Target, the YdhG-like domain-containing protein from the Terrabacteria group: MWKCPKCGRTFKNTNQDHYCGEAPATIEEYIERQPEQVRPRLRQINDAVRAAIPDGVEKISWSMPTYWKKRNLIQFAVFKKHIGLYPGPEAVEAFADRLREYKTSKGAIQLPNDKPLPLELIAEIAKWCEKEYGCS

Starting binder, an 83-residue minibinder: QEEEEEEEEEEEEALFAYYVSMFWAIMLDAMFDGNFDEFDLTFDQRMEDFEEDFSDPRMRRRARRLRRRFRRFKRRFRRLLRQ

Predicted structure:
């Protein structure tokens, strides 16, 4: 048994190959680890969500930026050609008319890297999530 | 007391369904527009986070069953990518 001195995970073999990154501890740390080109977009999204949910707990959960208040309210993450915003299925349904130009699924919205960010809409969705989920 | 337990069960059921929808959406994004190898390596940590969000032992057991189902799906997707 070997315990990696960097990440603390235990493996069968000494120096066994593995994903040896420490998870980011904060949303700011997550953003700093992303490609330089996407960081400004991530900061804009985070600023909009933070302003909409000022009493929310900022954390990393499911290995991604998370705003939490008794439960996960809204999350986001970086992918290759888009940023995923995850306000949950009820929020996607509630904002469906205003999300027509975006690809969506039951609980997710794709924010393409090559389109301007709808920051006011993102803030409205985040506020909606806090109002509908965060008061329970 | 039975009514309070029933209400807590309904809240936990609704939250579980919400989290399943969210996790599924995240997994699809990782598969179709992400670094699948990174998602694969972090999958177990993500599911531990999911499970830890519940205190009810029933929901924790359901989360562990879901983890196995999602792992099987993930492995099938990886196999298809290798073809």
């Amino acid at each position: 048994m070997w315990k990696c001195p960097k990440c603390g995970r235990t493996f069968k073999n000494t120096n066994q190959d593995h994903y040896c990154g420490e998870a980011p501890a904060t949303i700011e740390e997550y953003i700093e680890r992303q490609p330089e080109q996407v960081r400004p977009r991530l900061r804009q999204i985070n600023d909009a969500v933070r302003a909409a949910i000022p009493d929310g707990v900022e954390k990393i959960s499911w290995s991604m930026p998370t705003y939490w208040k008794k439960r996960n309210l809204i999350q986001f993450a970086v992918f290759k050609k888009h940023i995923g915003l995850y306000p949950g299925p009820e929020a996607v349904e509630a904002f469906a008319d205003r999300l027509r130009e975006y690809k969506t699924s039951k609980g997710a919205i794709q924010l393409p890297n090559d389109k301007p960010l709808p920051l006011e809409l993102i803030a409205e969705i985040a506020k909606w999530c806090e109002k509908e989920y965060g008061c329970s | 007391q039975e009514e309070e337990e029933e209400e807590e069960e309904e809240e936990e059921e609704a939250l579980f369904a919400y989290y399943v929808s969210m996790f599924w959406a995240i997994m699809l994004d990782a598969m179709f527009d992400g670094n699948f190898d990174e998602f694969d390596l972090t999958f177990d940590q993500r599911m531990e986070d999911f499970e830890e969000d519940f205190s009810d032992p029933r929901m924790r057991r359901r989360a562990r069953r879901l983890r196995r189902r999602f792992r099987r799906f993930k492995r099938r997707f990886r196999r298809l990518l290798r073809q």

The structures and effects described here were all computed, not measured: each effect comes from comparing the scores a structure prediction model gave the interfaces.

## D33E, late in helix 1

The first candidate carried D33E, a mutation whose predicted consequence was worse binding, so the starting design stayed the best. Asp33 had rested against the target's Phe79, Lys80, Lys81 and His82. Its side chain hydrogen-bonded to the backbone of Lys81 and His82 and to the His82 side chain, while its own backbone paired with that of Lys80. Glu33 kept the backbone pairing but touched only His82. The negative charge was unchanged, so the extra length of glutamate probably fit this spot less well.

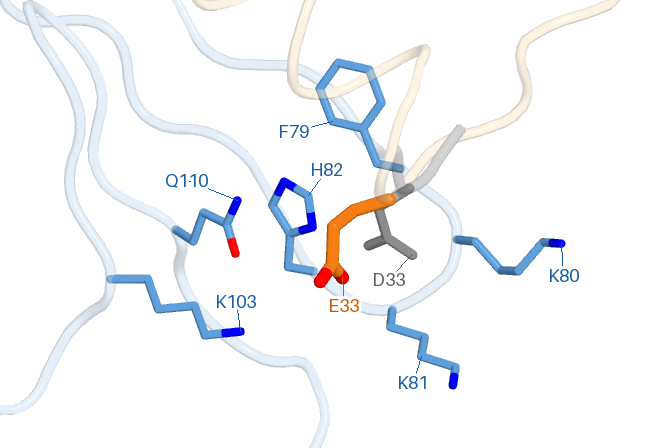
Close-up of D33E, with the old side chain gray, the new one orange, and target residues including Phe79, Lys80, Lys81 and His82 blue. These views use one predicted model apiece and draw its polar contacts as dashes; the text follows the consensus of the predictions, so the two can differ.

## D29Y + N35M + E38K, helix 1 to helix 2

In the D29Y + N35M + E38K candidate, the binder's predicted hold on the target was far weaker, and the mutations were dropped. Asp29, in helix 1, had hydrogen-bonded to the target's His82, Tyr86 and Gln110. Asn35, in the loop between the helices, had no lasting contact, and Glu38, early in helix 2, only grazed the target's Tyr19. With all three changed, the model could no longer place the binder reliably, so there are no new contacts to read. Putting a bulky aromatic ring where a small acid had made several polar contacts may have contributed, but the three changes cannot be separated.

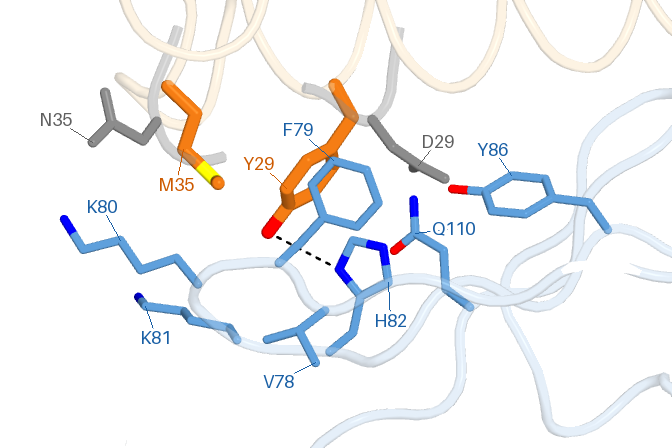
Close-up of D29Y and N35M, with target residues including Phe79, Lys80, His82, Tyr86 and Gln110.

## N35D, in the loop between the helices

With the best design so far as the point of comparison, the predicted outcome for N35D was a gain, and the mutation was carried forward. Asn35 had made no lasting contact with the target; Asp35 came into marginal contact with the target's Lys80. Elsewhere, the binder's Tyr18 lost a hydrogen bond to the backbone of the target's Pro87. The new contact is slim, but a negative charge close to a lysine is a plausible source of the benefit.

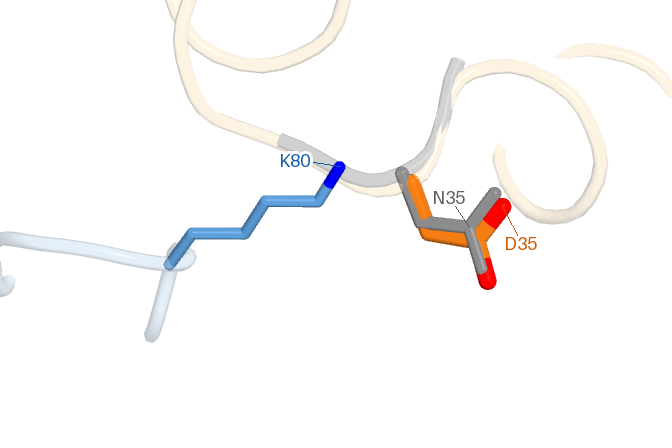
Close-up of N35D beside the target's Lys80.

## S21I + F32E + Q45K, on both helices

Relative to the best design so far, S21I + F32E + Q45K strengthened the predicted association with the target, and all three mutations were kept. At position 21 in helix 1, serine had only brushed the target's Pro89 and Lys106, whereas isoleucine lay firmly against both. Glu32, replacing a phenylalanine that had no lasting contact, made a marginal one with Gln110. In helix 2, Lys45 gave up a faint contact with Ser63. The binder's Asp53 gained a hydrogen bond to the target's Trp68, while Asp29 lost its contacts with His82. The larger hydrophobic side chain at position 21 is a reasonable candidate for the gain, though nothing here isolates it.

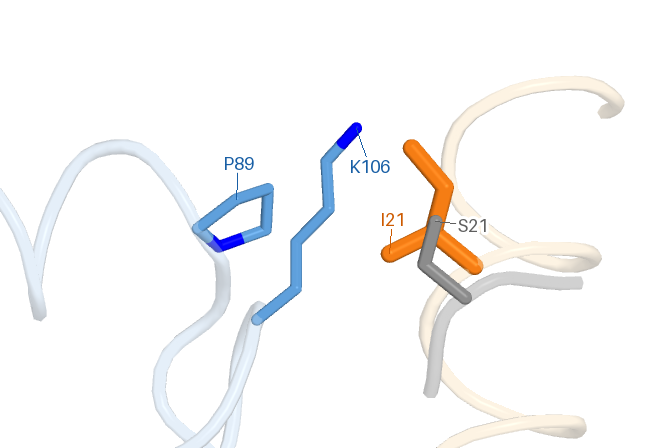
Close-up of S21I, with the target's Pro89 and Lys106.

## Y19W + I21V + E38D, on both helices

Next came Y19W + I21V + E38D, and predicted affinity for the target worsened sharply; the best design so far was unchanged. Tyr19, in helix 1, had lain against the target's Trp62 and Asn72, with its side chain hydrogen-bonded to the Asn72 backbone. Trp19 kept Trp62 but lost everything at Asn72. Val21 held the same contacts as Ile21, while Asp38 no longer reached the target's Tyr19. Losing tyrosine's polar end is one likely contributor, but Y19W was not tried alone.

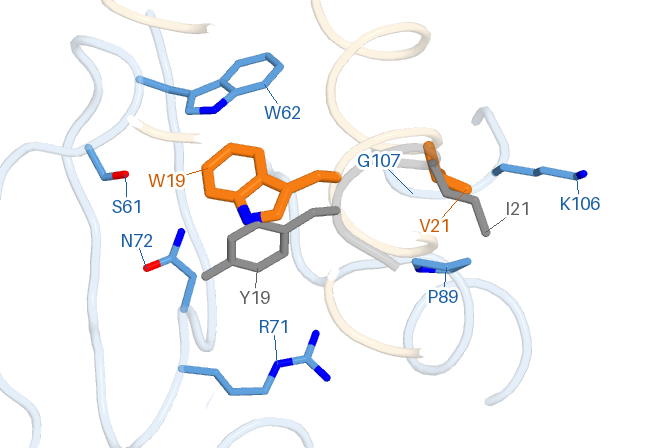
Close-up of Y19W and I21V, with target residues including Trp62, Asn72, Pro89 and Lys106.

## L15V + D49G + F50M, on both helices

Think of L15V + D49G + F50M as a severe predicted downgrade to binding; none of it was kept. Leu15, near the start of the contacting part of helix 1, had covered the target's Arg71. In helix 2, Asp49 had hydrogen-bonded to the backbone of Trp62, and Phe50 had lain against the same tryptophan. All three replacements lost their lasting contacts. Glycine has no side chain with which to replace aspartate's hydrogen bond, which probably accounts for part of the damage, but the shares of the three mutations are unknown.

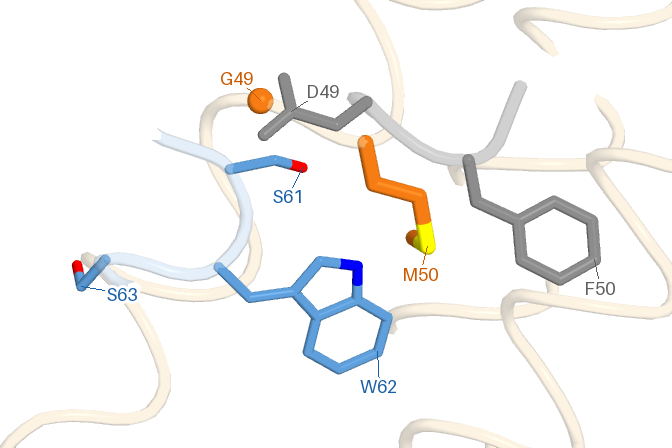
Close-up of D49G and F50M, with the target's Ser61, Trp62 and Ser63.

## I26V, in the middle of helix 1

The next mutation was I26V, and its predicted consequence was that binding held about level, so the best design so far stayed in place. Ile26 had nestled against the target's Trp62, Met64 and Tyr86; Val26 kept Met64 and Tyr86 but let go of Trp62. Tyr18 regained its hydrogen bond to the Pro87 backbone, while Asp53 lost its bond to Trp68. Valine is slightly smaller but just as greasy in character, which may be why the exchange cost so little.

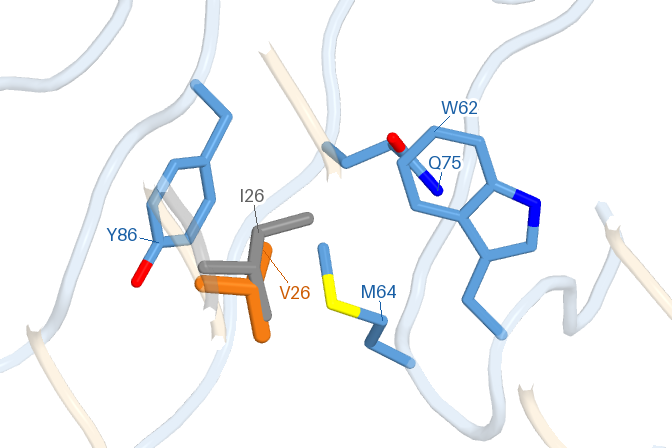
Close-up of I26V, with the target's Trp62, Met64, Gln75 and Tyr86.

## A25Q, in the middle of helix 1

In the A25Q candidate, the binder's predicted hold on the target was about unchanged, and the mutation was not adopted. Ala25 had made only faint contact with the target's Tyr86, Lys106 and Ala108. Gln25 formed a hydrogen bond to Ser105. Against that, Tyr18 lost contact with Tyr133, Ile21 with Pro89, and Asp29 its hydrogen bond to Gln110. The new polar contact may simply have been offset by these losses.

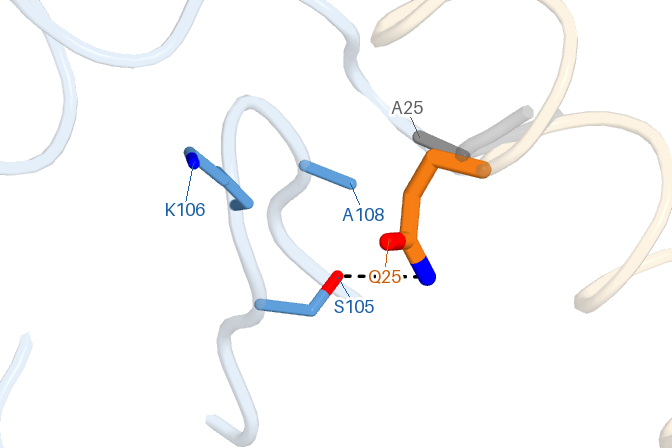
Close-up of A25Q, with the target's Ser105, Lys106 and Ala108.

## Y18H, early in helix 1

Measured against the best design so far, the predicted outcome for Y18H was a wash, and the design was left as it was. Tyr18 had lain against the target's Arg71, Gly88, Pro89 and Tyr133. His18 kept the last three and hydrogen-bonded to Arg71 and Glu90. Both side chains are aromatic and partly polar, so histidine could plausibly stand in for tyrosine here.

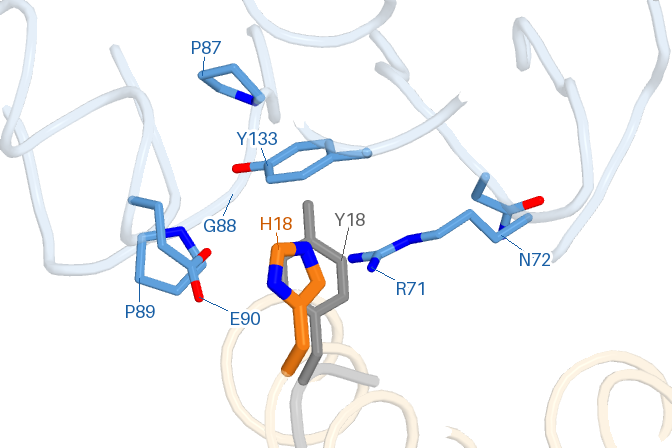
Close-up of Y18H, with target residues including Arg71, Gly88, Pro89, Glu90 and Tyr133.

## F23Y, in the middle of helix 1

Relative to the best design so far, F23Y greatly weakened the predicted association with the target, and it was rejected. Phe23 had sat against the target's Trp62, and so did Tyr23; Asp29 even regained contact with His82. The contacts therefore do not explain the drop. One possibility is that the added hydroxyl group was poorly accommodated in a spot that suits a purely hydrophobic ring.

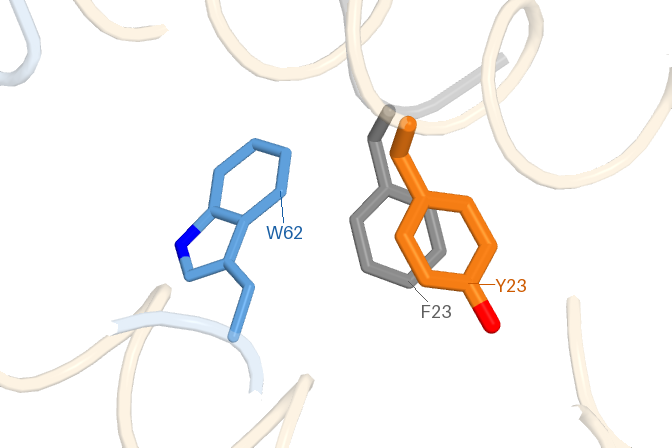
Close-up of F23Y beside the target's Trp62.

## Y18H + I26V + R46I, on both helices

For Y18H + I26V + R46I, predicted affinity for the target worsened sharply, and the best design so far stood. His18 made the same contacts as in the single mutant, and Val26 kept all of isoleucine's. Arg46, in helix 2, had hydrogen-bonded to the Trp62 backbone and covered Trp62 and Ser63; Ile46 kept only the contact with Trp62. Because Y18H and I26V were each about neutral alone, suspicion falls on R46I, which removes both charge and hydrogen bonding, though an effect of the combination cannot be excluded.

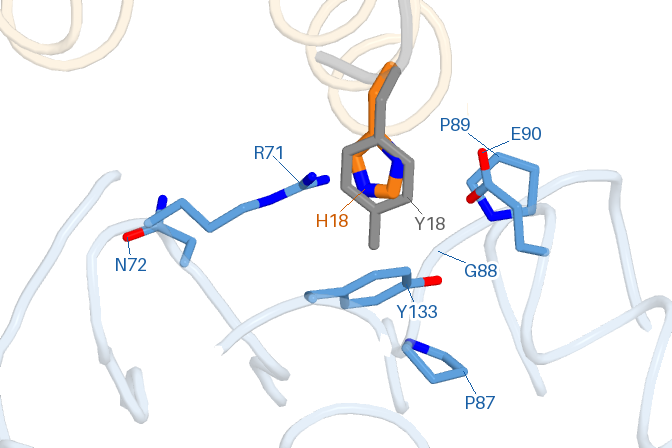
Close-up of Y18H from this triple mutant, with target residues including Arg71, Pro89, Glu90 and Tyr133.

## E38D + R46L + F50S, in helix 2

Think of E38D + R46L + F50S as another large predicted downgrade to binding, and it was set aside. Asp38 lost glutamate's contact with the target's Tyr19. Leu46 still touched Trp62 but had neither arginine's hydrogen bond to that residue's backbone nor its contact with Ser63. Ser50 also remained near Trp62, with far less surface to offer than phenylalanine. A hydrophobic side chain cannot replace arginine's polar contacts, a likely part of the cost, but the three mutations were not separated.

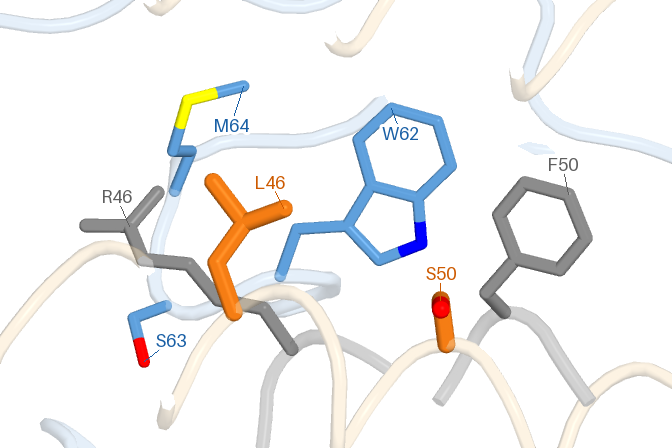
Close-up of R46L and F50S, with the target's Trp62, Ser63 and Met64.

## T42E, in helix 2

T42E was tried alone, and its predicted consequence was much worse binding; the best design so far did not change. Thr42 had lain against the target's Tyr19. Glu42 left that tyrosine and instead touched and hydrogen-bonded to Ser63. Tyr18 also lost contact with Tyr133, and Ile21 with Pro89. A larger, charged side chain seems ill suited to this position, even with a new hydrogen bond in return.

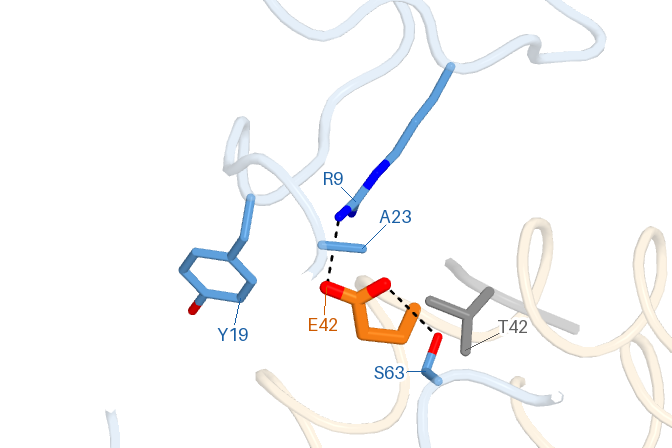
Close-up of T42E, with the target's Arg9, Tyr19, Ala23 and Ser63.

## Y18H + D33E + R46E, on both helices

In the Y18H + D33E + R46E candidate, the binder's predicted hold on the target was far weaker, and nothing was carried forward. The whole binder shifted on the target. Glu33 kept most of aspartate's contacts, and Glu46 hydrogen-bonded to Ser61 and to the Trp62 backbone. Yet the binder's Tyr19 lost Trp62 and its bond to the Asn72 backbone, and Met22 lost Trp62 as well. Reversing the charge at position 46 may have helped unsettle the arrangement, but D33E had already looked unfavorable in the starting design, so the blame cannot be assigned.

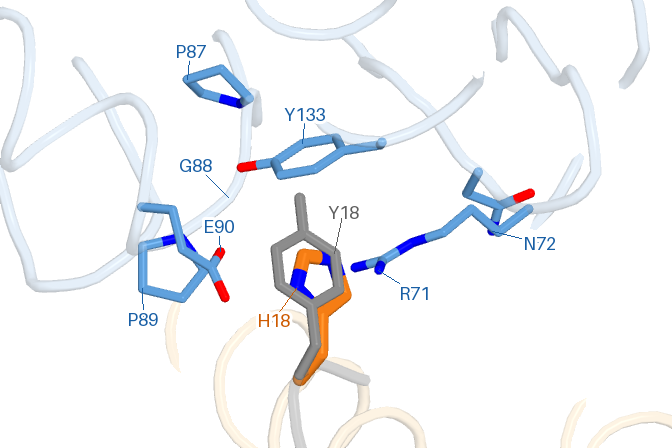
Close-up of Y18H from this triple mutant, with target residues including Arg71, Pro89, Glu90 and Tyr133.

## A25E, in the middle of helix 1

Against the best design so far, the predicted outcome for A25E was a heavy loss, so alanine stayed. Glu25 made many more contacts than Ala25: it lay against the target's Tyr86, Ser105, Gly107 and Ala108 and hydrogen-bonded to Ser105 and to the backbone of Lys106 and Gly107. Meanwhile, Met22 lost Gly88, Thr42 lost Tyr19, and Asp53 lost its bond to Trp68. Glutamine, similar in size but uncharged, was about neutral here, so the negative charge is the likelier problem.

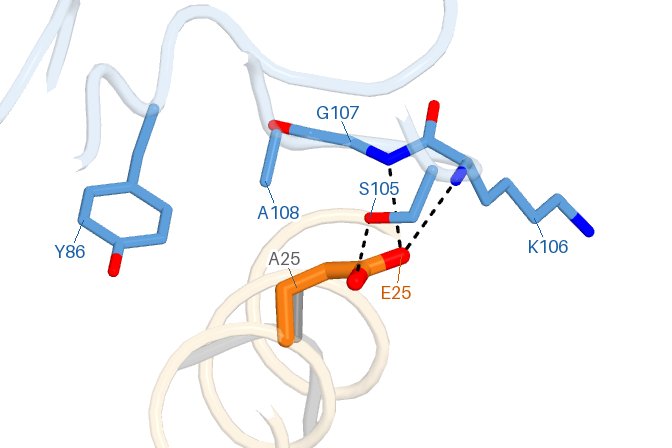
Close-up of A25E, with the target's Tyr86, Ser105, Lys106, Gly107 and Ala108.

## Y19M + A30G + R46Y, on both helices

Relative to the best design so far, Y19M + A30G + R46Y greatly weakened the predicted association with the target, and it was discarded. The model found no dependable placement for this binder, so the new contacts are unknown. At stake were Tyr19's contacts with Trp62 and Asn72, Ala30's faint touch on Phe79, and Arg46's hold on Trp62 and Ser63. Methionine lacks tyrosine's aromatic ring and polar group, a plausible part of the loss, though the mutations came together.

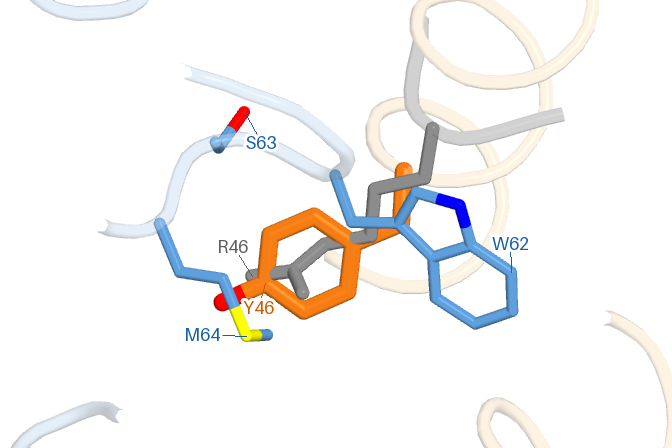
Close-up of R46Y, with the target's Trp62, Ser63 and Met64.

## The overall best

The best design overall was the candidate that added S21I + F32E + Q45K to N35D. It is predicted to bind better than the starting design.

Final binder: QEEEEEEEEEEEEALFAYYVIMFWAIMLDAMEDGDFDEFDLTFDKRMEDFEEDFSDPRMRRRARRLRRRFRRFKRRFRRLLRQ

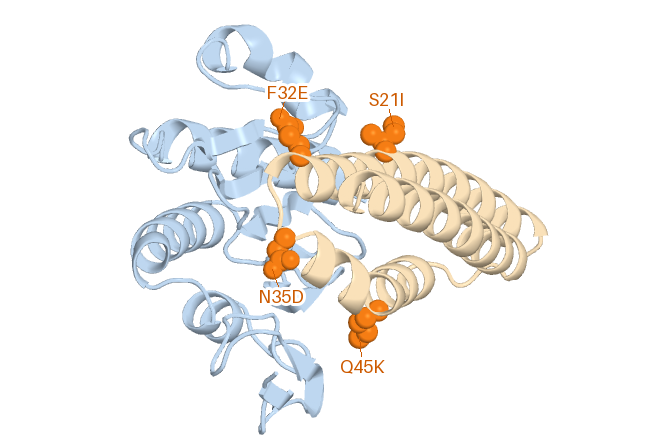
The whole final complex, with the target pale blue, the binder pale orange, and the side chains that differ from the start shown as orange spheres.

## What this target wants from a binder

The predictions favor a binder that surrounds the target's Trp62 from both helices. From helix 1, position 23 favors phenylalanine, since even tyrosine was costly, while position 26 accepts isoleucine or valine. Tyrosine is the safest choice at position 19, where it also reaches Asn72; its replacements fared badly, though only in combinations. From helix 2, arginine at 46, aspartate at 49 and phenylalanine at 50 look worth keeping, with the same caution about combined mutations.

Around Lys80, Lys81 and His82, the predictions favor short acidic side chains: aspartate at 33 rather than glutamate, and aspartate at 35. Asp29 makes polar contacts nearby and is best left alone, although its replacement was never tested by itself. Beside Pro89 and Lys106, a hydrophobic side chain at 21 appears useful, while position 18 tolerates tyrosine or histidine.

What to avoid is glutamate at 25 or 42. Both gained hydrogen bonds, yet both were predicted to bind much worse, a reminder that added contacts do not guarantee a better interface.